# Mutations in a minibinder against a Microbacteriaceae SH3 domain-containing protein

Target sequence: MRRATLTHTYQSPTGSPLQLRRGDTVHVGSADHPRPGFEFVLTADGHGWVPTRHLTNDRPAAVIRFAYDTTELDATIGDRITVIVDDPHVGQSWCRTPDGREGWLPRDILG

Starting binder: MEEIKISKEELKAMAEYFMRKAEEFDGEVFDNILEKLEKAYEEKGGLTYDEFYELLDKLLDEQ

Folding the sequences together gives this model.
Amino acid sequence: MRRATLTHTYQSPTGSPLQLRRGDTVHVGSADHPRPGFEFVLTADGHGWVPTRHLTNDRPAAVIRFAYDTTELDATIGDRITVIVDDPHVGQSWCRTPDGREGWLPRDILG
Amino acid sequence: MEEIKISKEELKAMAEYFMRKAEEFDGEVFDNILEKLEKAYEEKGGLTYDEFYELLDKLLDEQ
Repeated sequence: MRRATLTHTYQSPTGSPLQLRRGDTVHVGSADHPRPGFEFVLTADGHGWVPTRHLTNDRPAAVIRFAYDTTELDATIGDRITVIVDDPHVGQSWCRTPDGREGWLPRDILG
Repeated sequence: MEEIKISKEELKAMAEYFMRKAEEFDGEVFDNILEKLEKAYEEKGGLTYDEFYELLDKLLDEQ
């Protein structure tokens, strides 16, 4: 684990986070604004963006290969955060705030 | 083209993340999978992220 200081304020666009488990079937849908390295998925529990490598190759129905939590953090410039997992392929890191919240942040704002 | 390599510290963190996000976490299963991942890491002199994900996929299927 390492510490980082945010170089920018980040406000996530997400509503309800989606918890995906290995073996879950999802529908790979369309979205207006593609995110490189991600696919937009729909489930009975909601929708979210999932790294392409977490999915089997089948379309439009795919299966989750690796568990994934779509939670994104909101954070303020200058916040000190703990980086737990780095994912350079999609440019995100799973982080923890001092008040104990966990979620993804863009790697390019972690100083 | 060069592939991004995972560090040994990151390999452990990612394996723990994926297994803790599973519906049912089992510490003995985690220890066994981690041991196999670390062995492969040492035998190959490192792993790329692609190699890590493919090996983890295989190991999770074997459980």

All structures and binding effects described here were computed, not measured.

## p.Tyr53His

Binder Tyr53, in helix 3, lay against target Arg53 and Phe66. Histidine there was predicted to be severely damaging relative to the starting design, the first incumbent. No reliable binding arrangement emerged; a smaller, more polar ring probably covered Phe66 poorly.

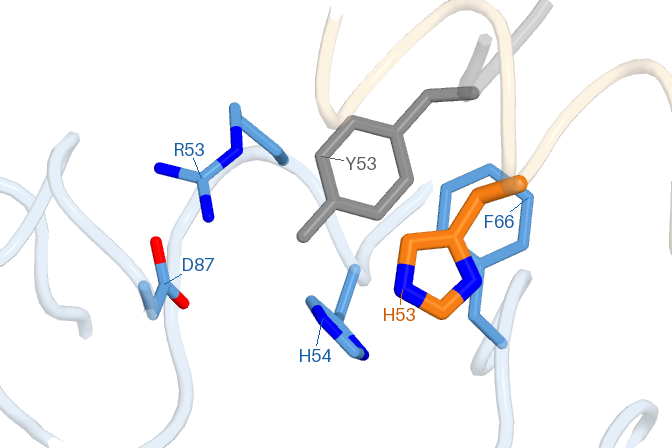
The p.Tyr53His site near target Arg53, His54 and Phe66, with the old side chain gray, the new one orange and target residues blue. These views use one predicted model apiece and draw its polar contacts as dashes; some don't hold up in repeat predictions, and the text doesn't count them.

## p.Tyr49Lys and p.Leu60Met

In helix 3, binder Tyr49 touched target Pro88 and His89, while Leu60 touched target Arg22 and Phe66. This mutant was expected to hurt binding badly. It could not be placed with confidence, and neither mutation could be blamed individually.

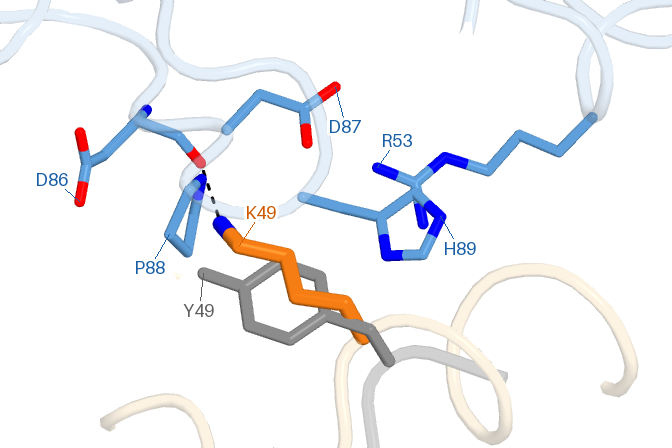
The p.Tyr49Lys site near target Arg53, Pro88 and His89.

## p.Ala22Gly and p.Leu60Gly

Binder loop residue Ala22 grazed target Ala67, and Leu60 rested against target Arg22 and Phe66. The paired glycines were predicted to be damaging. Gly22 only brushed target Arg21, and Gly60 target Arg22. Lost coverage of Phe66 and a more flexible backbone were both plausible causes.

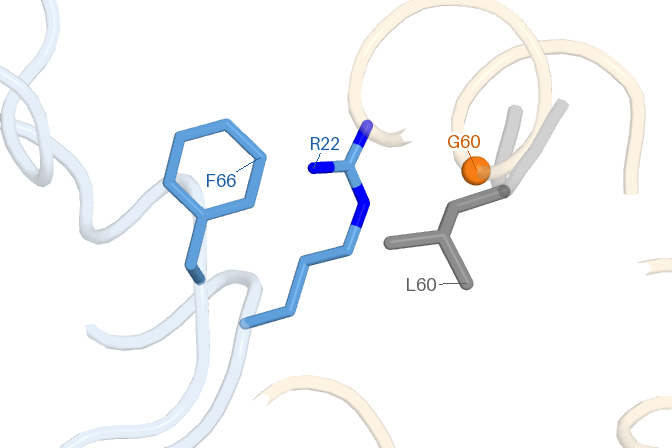
The p.Leu60Gly site beside target Arg22 and Phe66.

## p.Glu23Trp and p.Asp61Tyr

The binder's Glu23, in a loop, and Asp61, in helix 3, formed salt bridges with target Arg21 and Arg22, respectively. Replacing both was expected to hurt. Trp23 still lay against Arg21, but Tyr61 scarcely reached Arg22; the rings apparently could not compensate for the lost charge pairing.

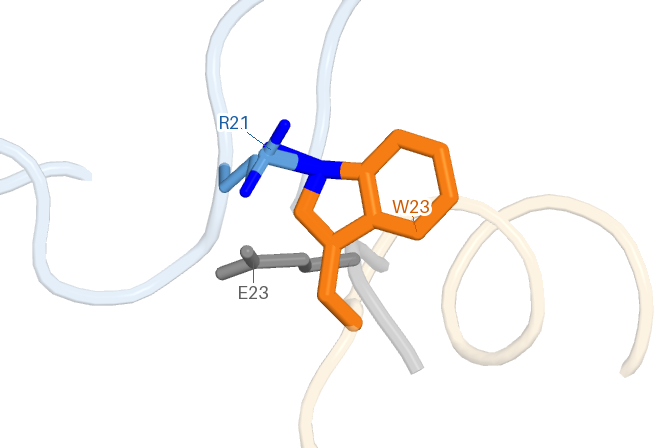
The p.Glu23Trp site beside target Arg21.

## p.Glu54Ile and p.Asp61Glu

Binder Glu54, in helix 3, paired with target Arg65, and Asp61 with target Arg22. These mutations were predicted to be tolerated without gain, so the incumbent stayed. Glu61 kept its salt bridge, whereas Ile54 made no lasting contact, suggesting that Glu54's bridge was dispensable.

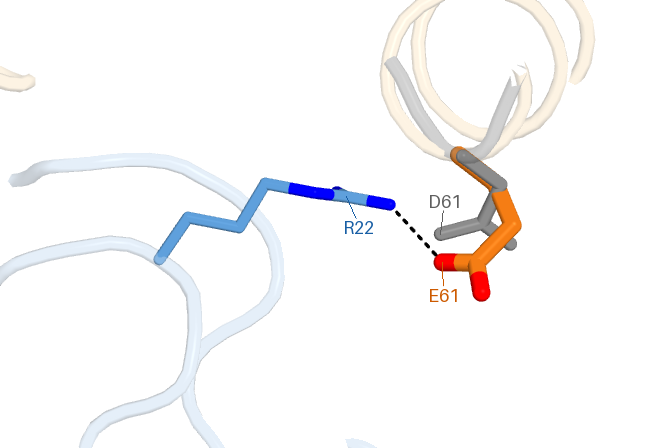
The p.Asp61Glu site beside target Arg22.

## p.Asp57Ser

From helix 3, binder Asp57 bridged target Arg22 and Arg65, touched Phe66 and made a backbone hydrogen bond with Arg22. Serine was expected to hurt. It preserved the hydrogen bond and the Phe66 contact, which pointed to the missing negative charge between the arginines as the cause.

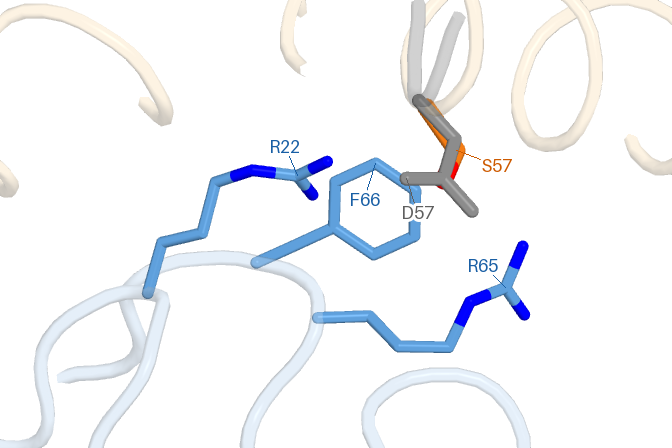
The p.Asp57Ser site among target Arg22, Arg65 and Phe66.

## p.Phe18Leu

Binder Phe18, in helix 1, met target His54 and Phe66. Leucine was predicted to be highly advantageous, and this mutant became the incumbent. Leu18 kept Phe66 but left His54, while binder Met14 reached target Asp87 and binder Glu10 lost its hold on target Val85 and Asp86. The smaller side chain may have let the helix settle better, though the contacts alone did not explain so large a gain.

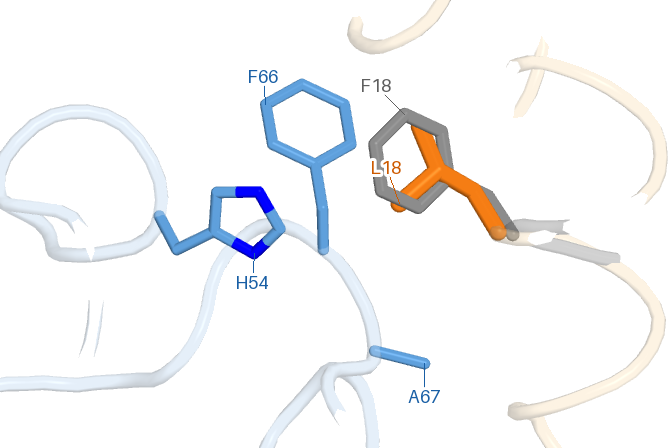
The p.Phe18Leu site near target His54, Phe66 and Ala67.

## p.Tyr53Trp and p.Leu60Glu

Binder Tyr53 and Leu60 both bordered target Phe66, also touching target Arg53 and Arg22, respectively. Heavy damage was predicted for this pair of mutations. Trp53 additionally reached target His54 and Glu60 gained a salt bridge with Arg22, yet binder positions 18 and 60 both lost Phe66. The new contacts seemed poor payment for that nonpolar packing.

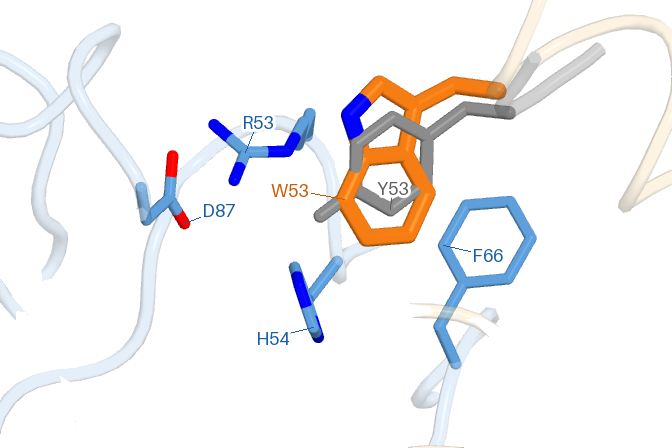
The p.Tyr53Trp site near target Arg53, His54 and Phe66.

## p.Glu54Met

Binder Glu54 formed a salt bridge with target Arg65. Methionine was expected neither to help nor to hurt, and was not retained. Like isoleucine earlier, it had no persistent target contact, again implying that this bridge contributed little.

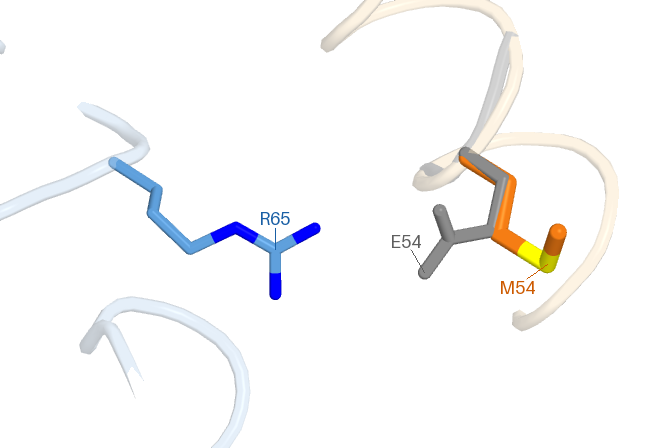
The p.Glu54Met site near target Arg65.

## p.Met14Trp

In helix 1, binder Met14 lay against target Val85 and Asp87. Tryptophan was expected to help and joined Leu18 in the incumbent. It spanned target Val85, Asp86 and Asp87 and hydrogen-bonded to the Asp86 backbone, as did binder Glu10 once more. A broad ring with a hydrogen-bond donor appeared to suit this strand, even though binder Tyr17 lost contacts with target Asp69 and Trp104.

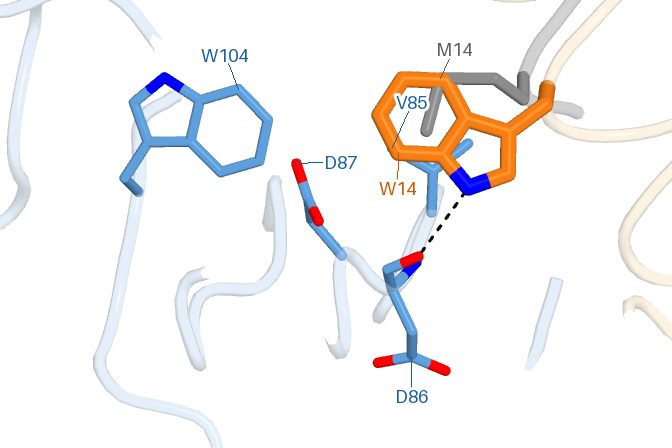
The p.Met14Trp site beside target Val85, Asp86 and Asp87.

## p.Trp14Leu and p.Leu60Asn

Binder Trp14 covered target Val85 through Asp87, and Leu60 met target Arg22 and Phe66. Together, the replacements were predicted to be very damaging. Leu14 retained only Val85 and Asn60 only Arg22, while binder Leu18 also lost Phe66. Thinner packing at either site could have been responsible.

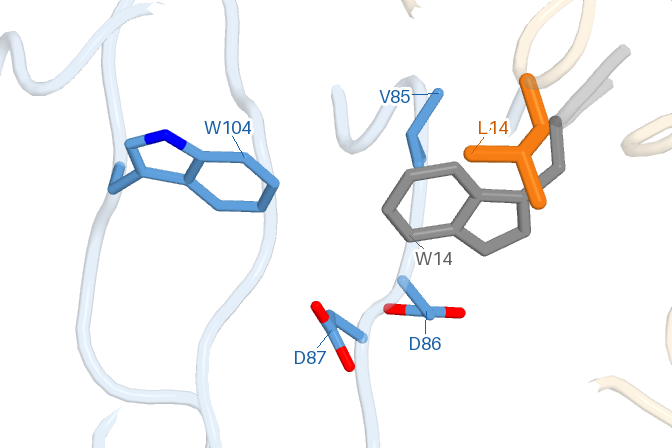
The p.Trp14Leu site beside target Val85, Asp86 and Asp87.

## p.Glu10Asn and p.Tyr49Leu

Binder Glu10, in helix 1, hydrogen-bonded to the backbone of target Asp86 despite their like charges; Tyr49 touched target Pro88 and His89. The mutant was expected to hurt considerably. Asn10 kept the hydrogen bond and Leu49 kept both neighbors, although binder Trp14 slipped off Asp86. These modest changes left the size of the loss unexplained.

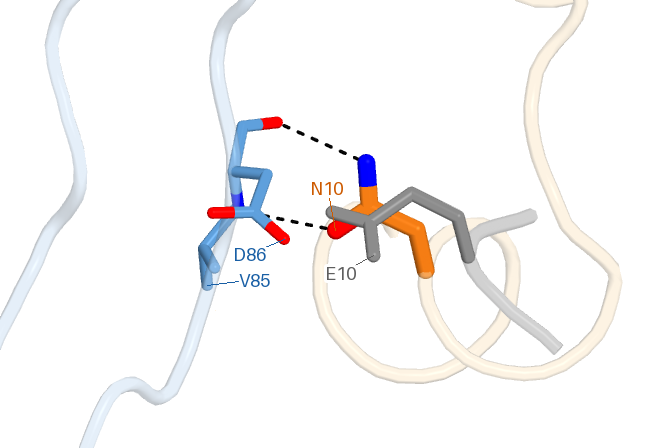
The p.Glu10Asn site beside target Val85 and Asp86.

## p.Glu10Gln and p.Tyr53Phe

Binder Glu10 sat against the similarly charged target Asp86, and Tyr53 against target Arg53 and Phe66. The combination was predicted to be advantageous, and both mutations entered the incumbent. Gln10 hydrogen-bonded to the backbones of target Ile84 and Asp86 and touched Val85, while Phe53 kept tyrosine's partners. Removing repulsion while keeping the reach that asparagine lacked may have helped, but neither mutation was tested alone.

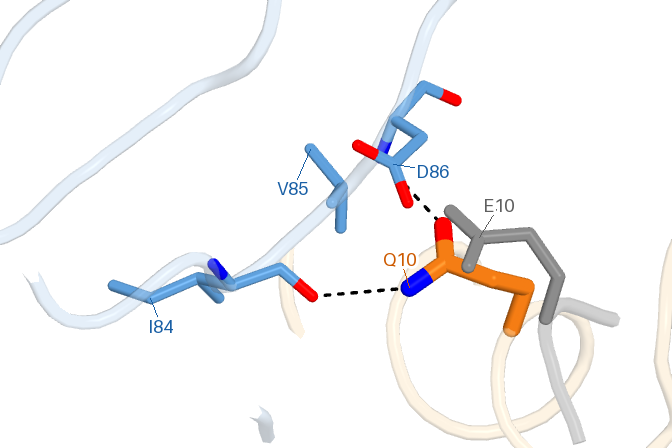
The p.Glu10Gln site beside target Ile84, Val85 and Asp86.

## p.Tyr49Arg

Binder Tyr49 now touched target Pro88 and hydrogen-bonded to the Asp86 backbone. The prediction for arginine was that it would hurt. It gained a salt bridge with target Asp87 and a hydrogen bond with His89, but gave up tyrosine's contacts and approached the positive target Arg53. Repulsion and lost packing on the proline probably outweighed the gains.

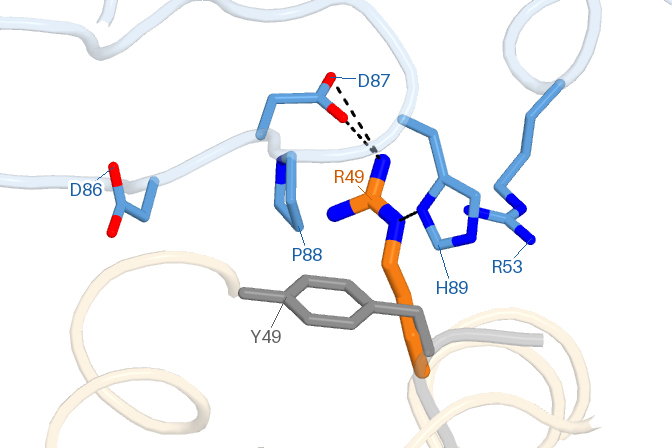
The p.Tyr49Arg site among target Arg53, Asp87, Pro88 and His89.

## p.Glu2Ser

Binder Glu2, in the N-terminal loop, had no consistent target partner. Serine was predicted to be tolerated, leaving the incumbent in place. It merely skimmed target His89, presumably too lightly to matter.

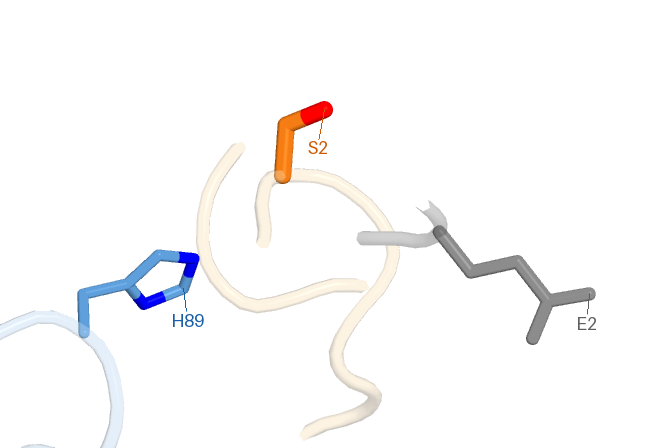
The p.Glu2Ser site near target His89, with the old binder superimposed on the new pose.

## p.Glu23Gly

Binder Glu23 leaned on target Arg21 and paired with its charge. Glycine was expected to make little difference and was not carried forward. It hardly met Arg21, suggesting that this loop salt bridge added little, perhaps because water competed for it.

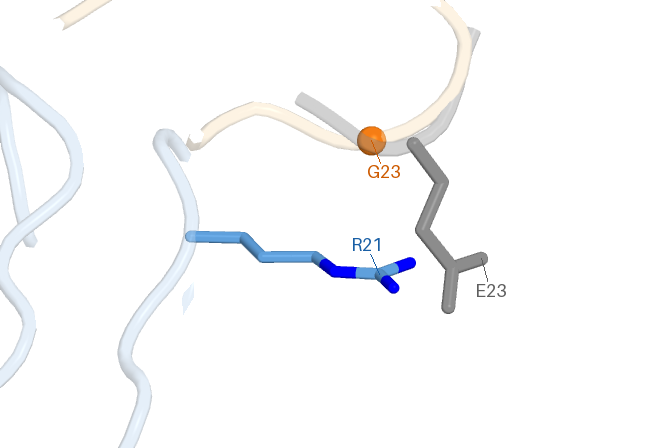
The p.Glu23Gly site beside target Arg21.

## p.Glu23Gly and p.Gly27Lys

Binder Glu23 paired with target Arg21, whereas Gly27, in helix 2, made no regular contact. The predicted effect of both mutations was neutral, and the incumbent stood. Neither new residue engaged the target, supporting a minor role for these positions.

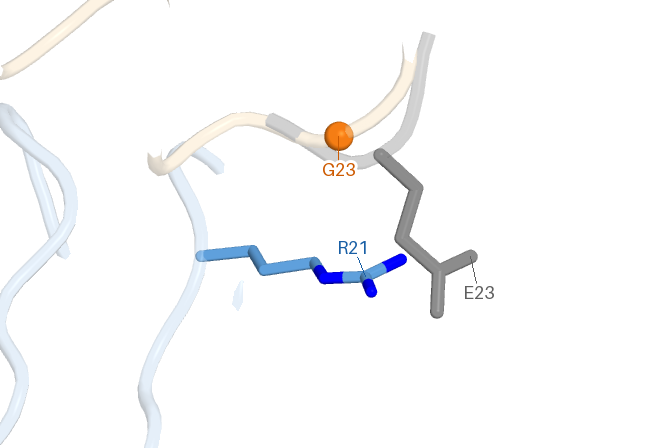
The p.Glu23Gly site near target Arg21 in the double mutant.

## p.Glu2Ser and p.Asn32Glu

Neither binder Glu2 nor Asn32, in helix 2, had a stable target contact. This mutant was predicted to be tolerated but no better, and was set aside. Both new residues stayed clear of the target, which probably explained the result, although binder Leu60 lost contact with target Phe66.

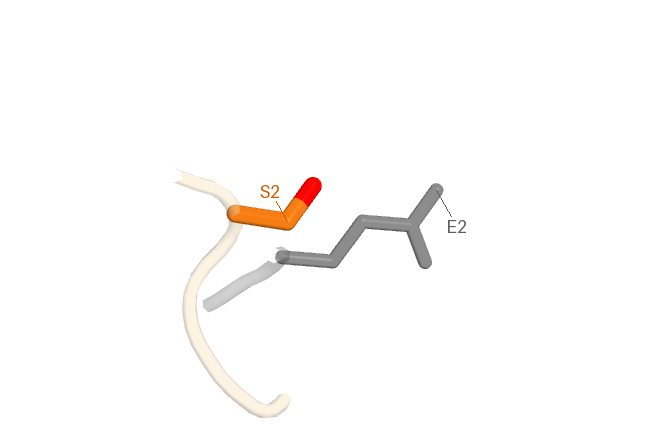
The p.Glu2Ser site, with no target residue close enough to be drawn.

## The resulting design

The best design carried p.Glu10Gln, p.Met14Trp, p.Phe18Leu and p.Tyr53Phe. Its interface was modelled with confidence, and it was predicted to be far better than the starting binder.

Final binder: MEEIKISKEQLKAWAEYLMRKAEEFDGEVFDNILEKLEKAYEEKGGLTYDEFFELLDKLLDEQ

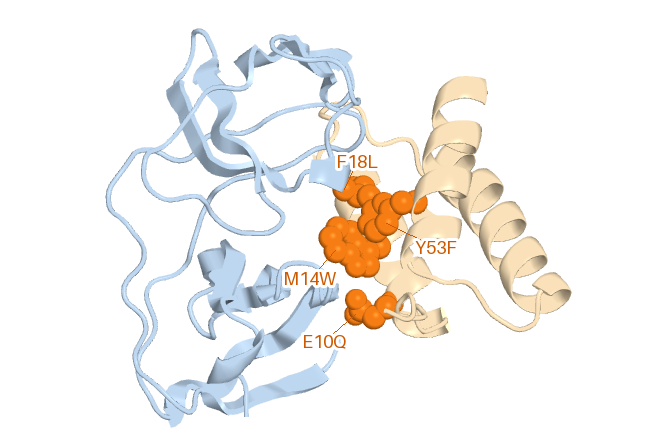
The whole final complex, with the target pale blue, the binder pale orange and side chains that differ from the start as orange spheres.

## What the target wanted

The predictions favored nonpolar packing around target Phe66, supplied by binder Leu18, Phe53, Leu56 and Leu60. Leucine surpassed phenylalanine at position 18, and position 53 accepted tyrosine or phenylalanine but not histidine. Every mutant replacing Leu60 fared worse, though each carried another mutation.

Along target Ile84 to Asp87, the favored side chains combined packing with hydrogen bonds to the backbone: tryptophan at binder position 14 and, less certainly, neutral glutamine at 10. Binder Tyr17 lay against target Val85 and Trp94, and tyrosine remained preferred at 49, beside target Pro88.

Negative charge was favored at binder position 57, between target Arg22 and Arg65, and possibly at 61. Binder Glu23 and Glu54 were individually expendable, and changes at 2, 27 and 32 offered nothing. The predictions argued against placing positive charge at 49, near target Arg53, and against trading nonpolar contacts for extra salt bridges.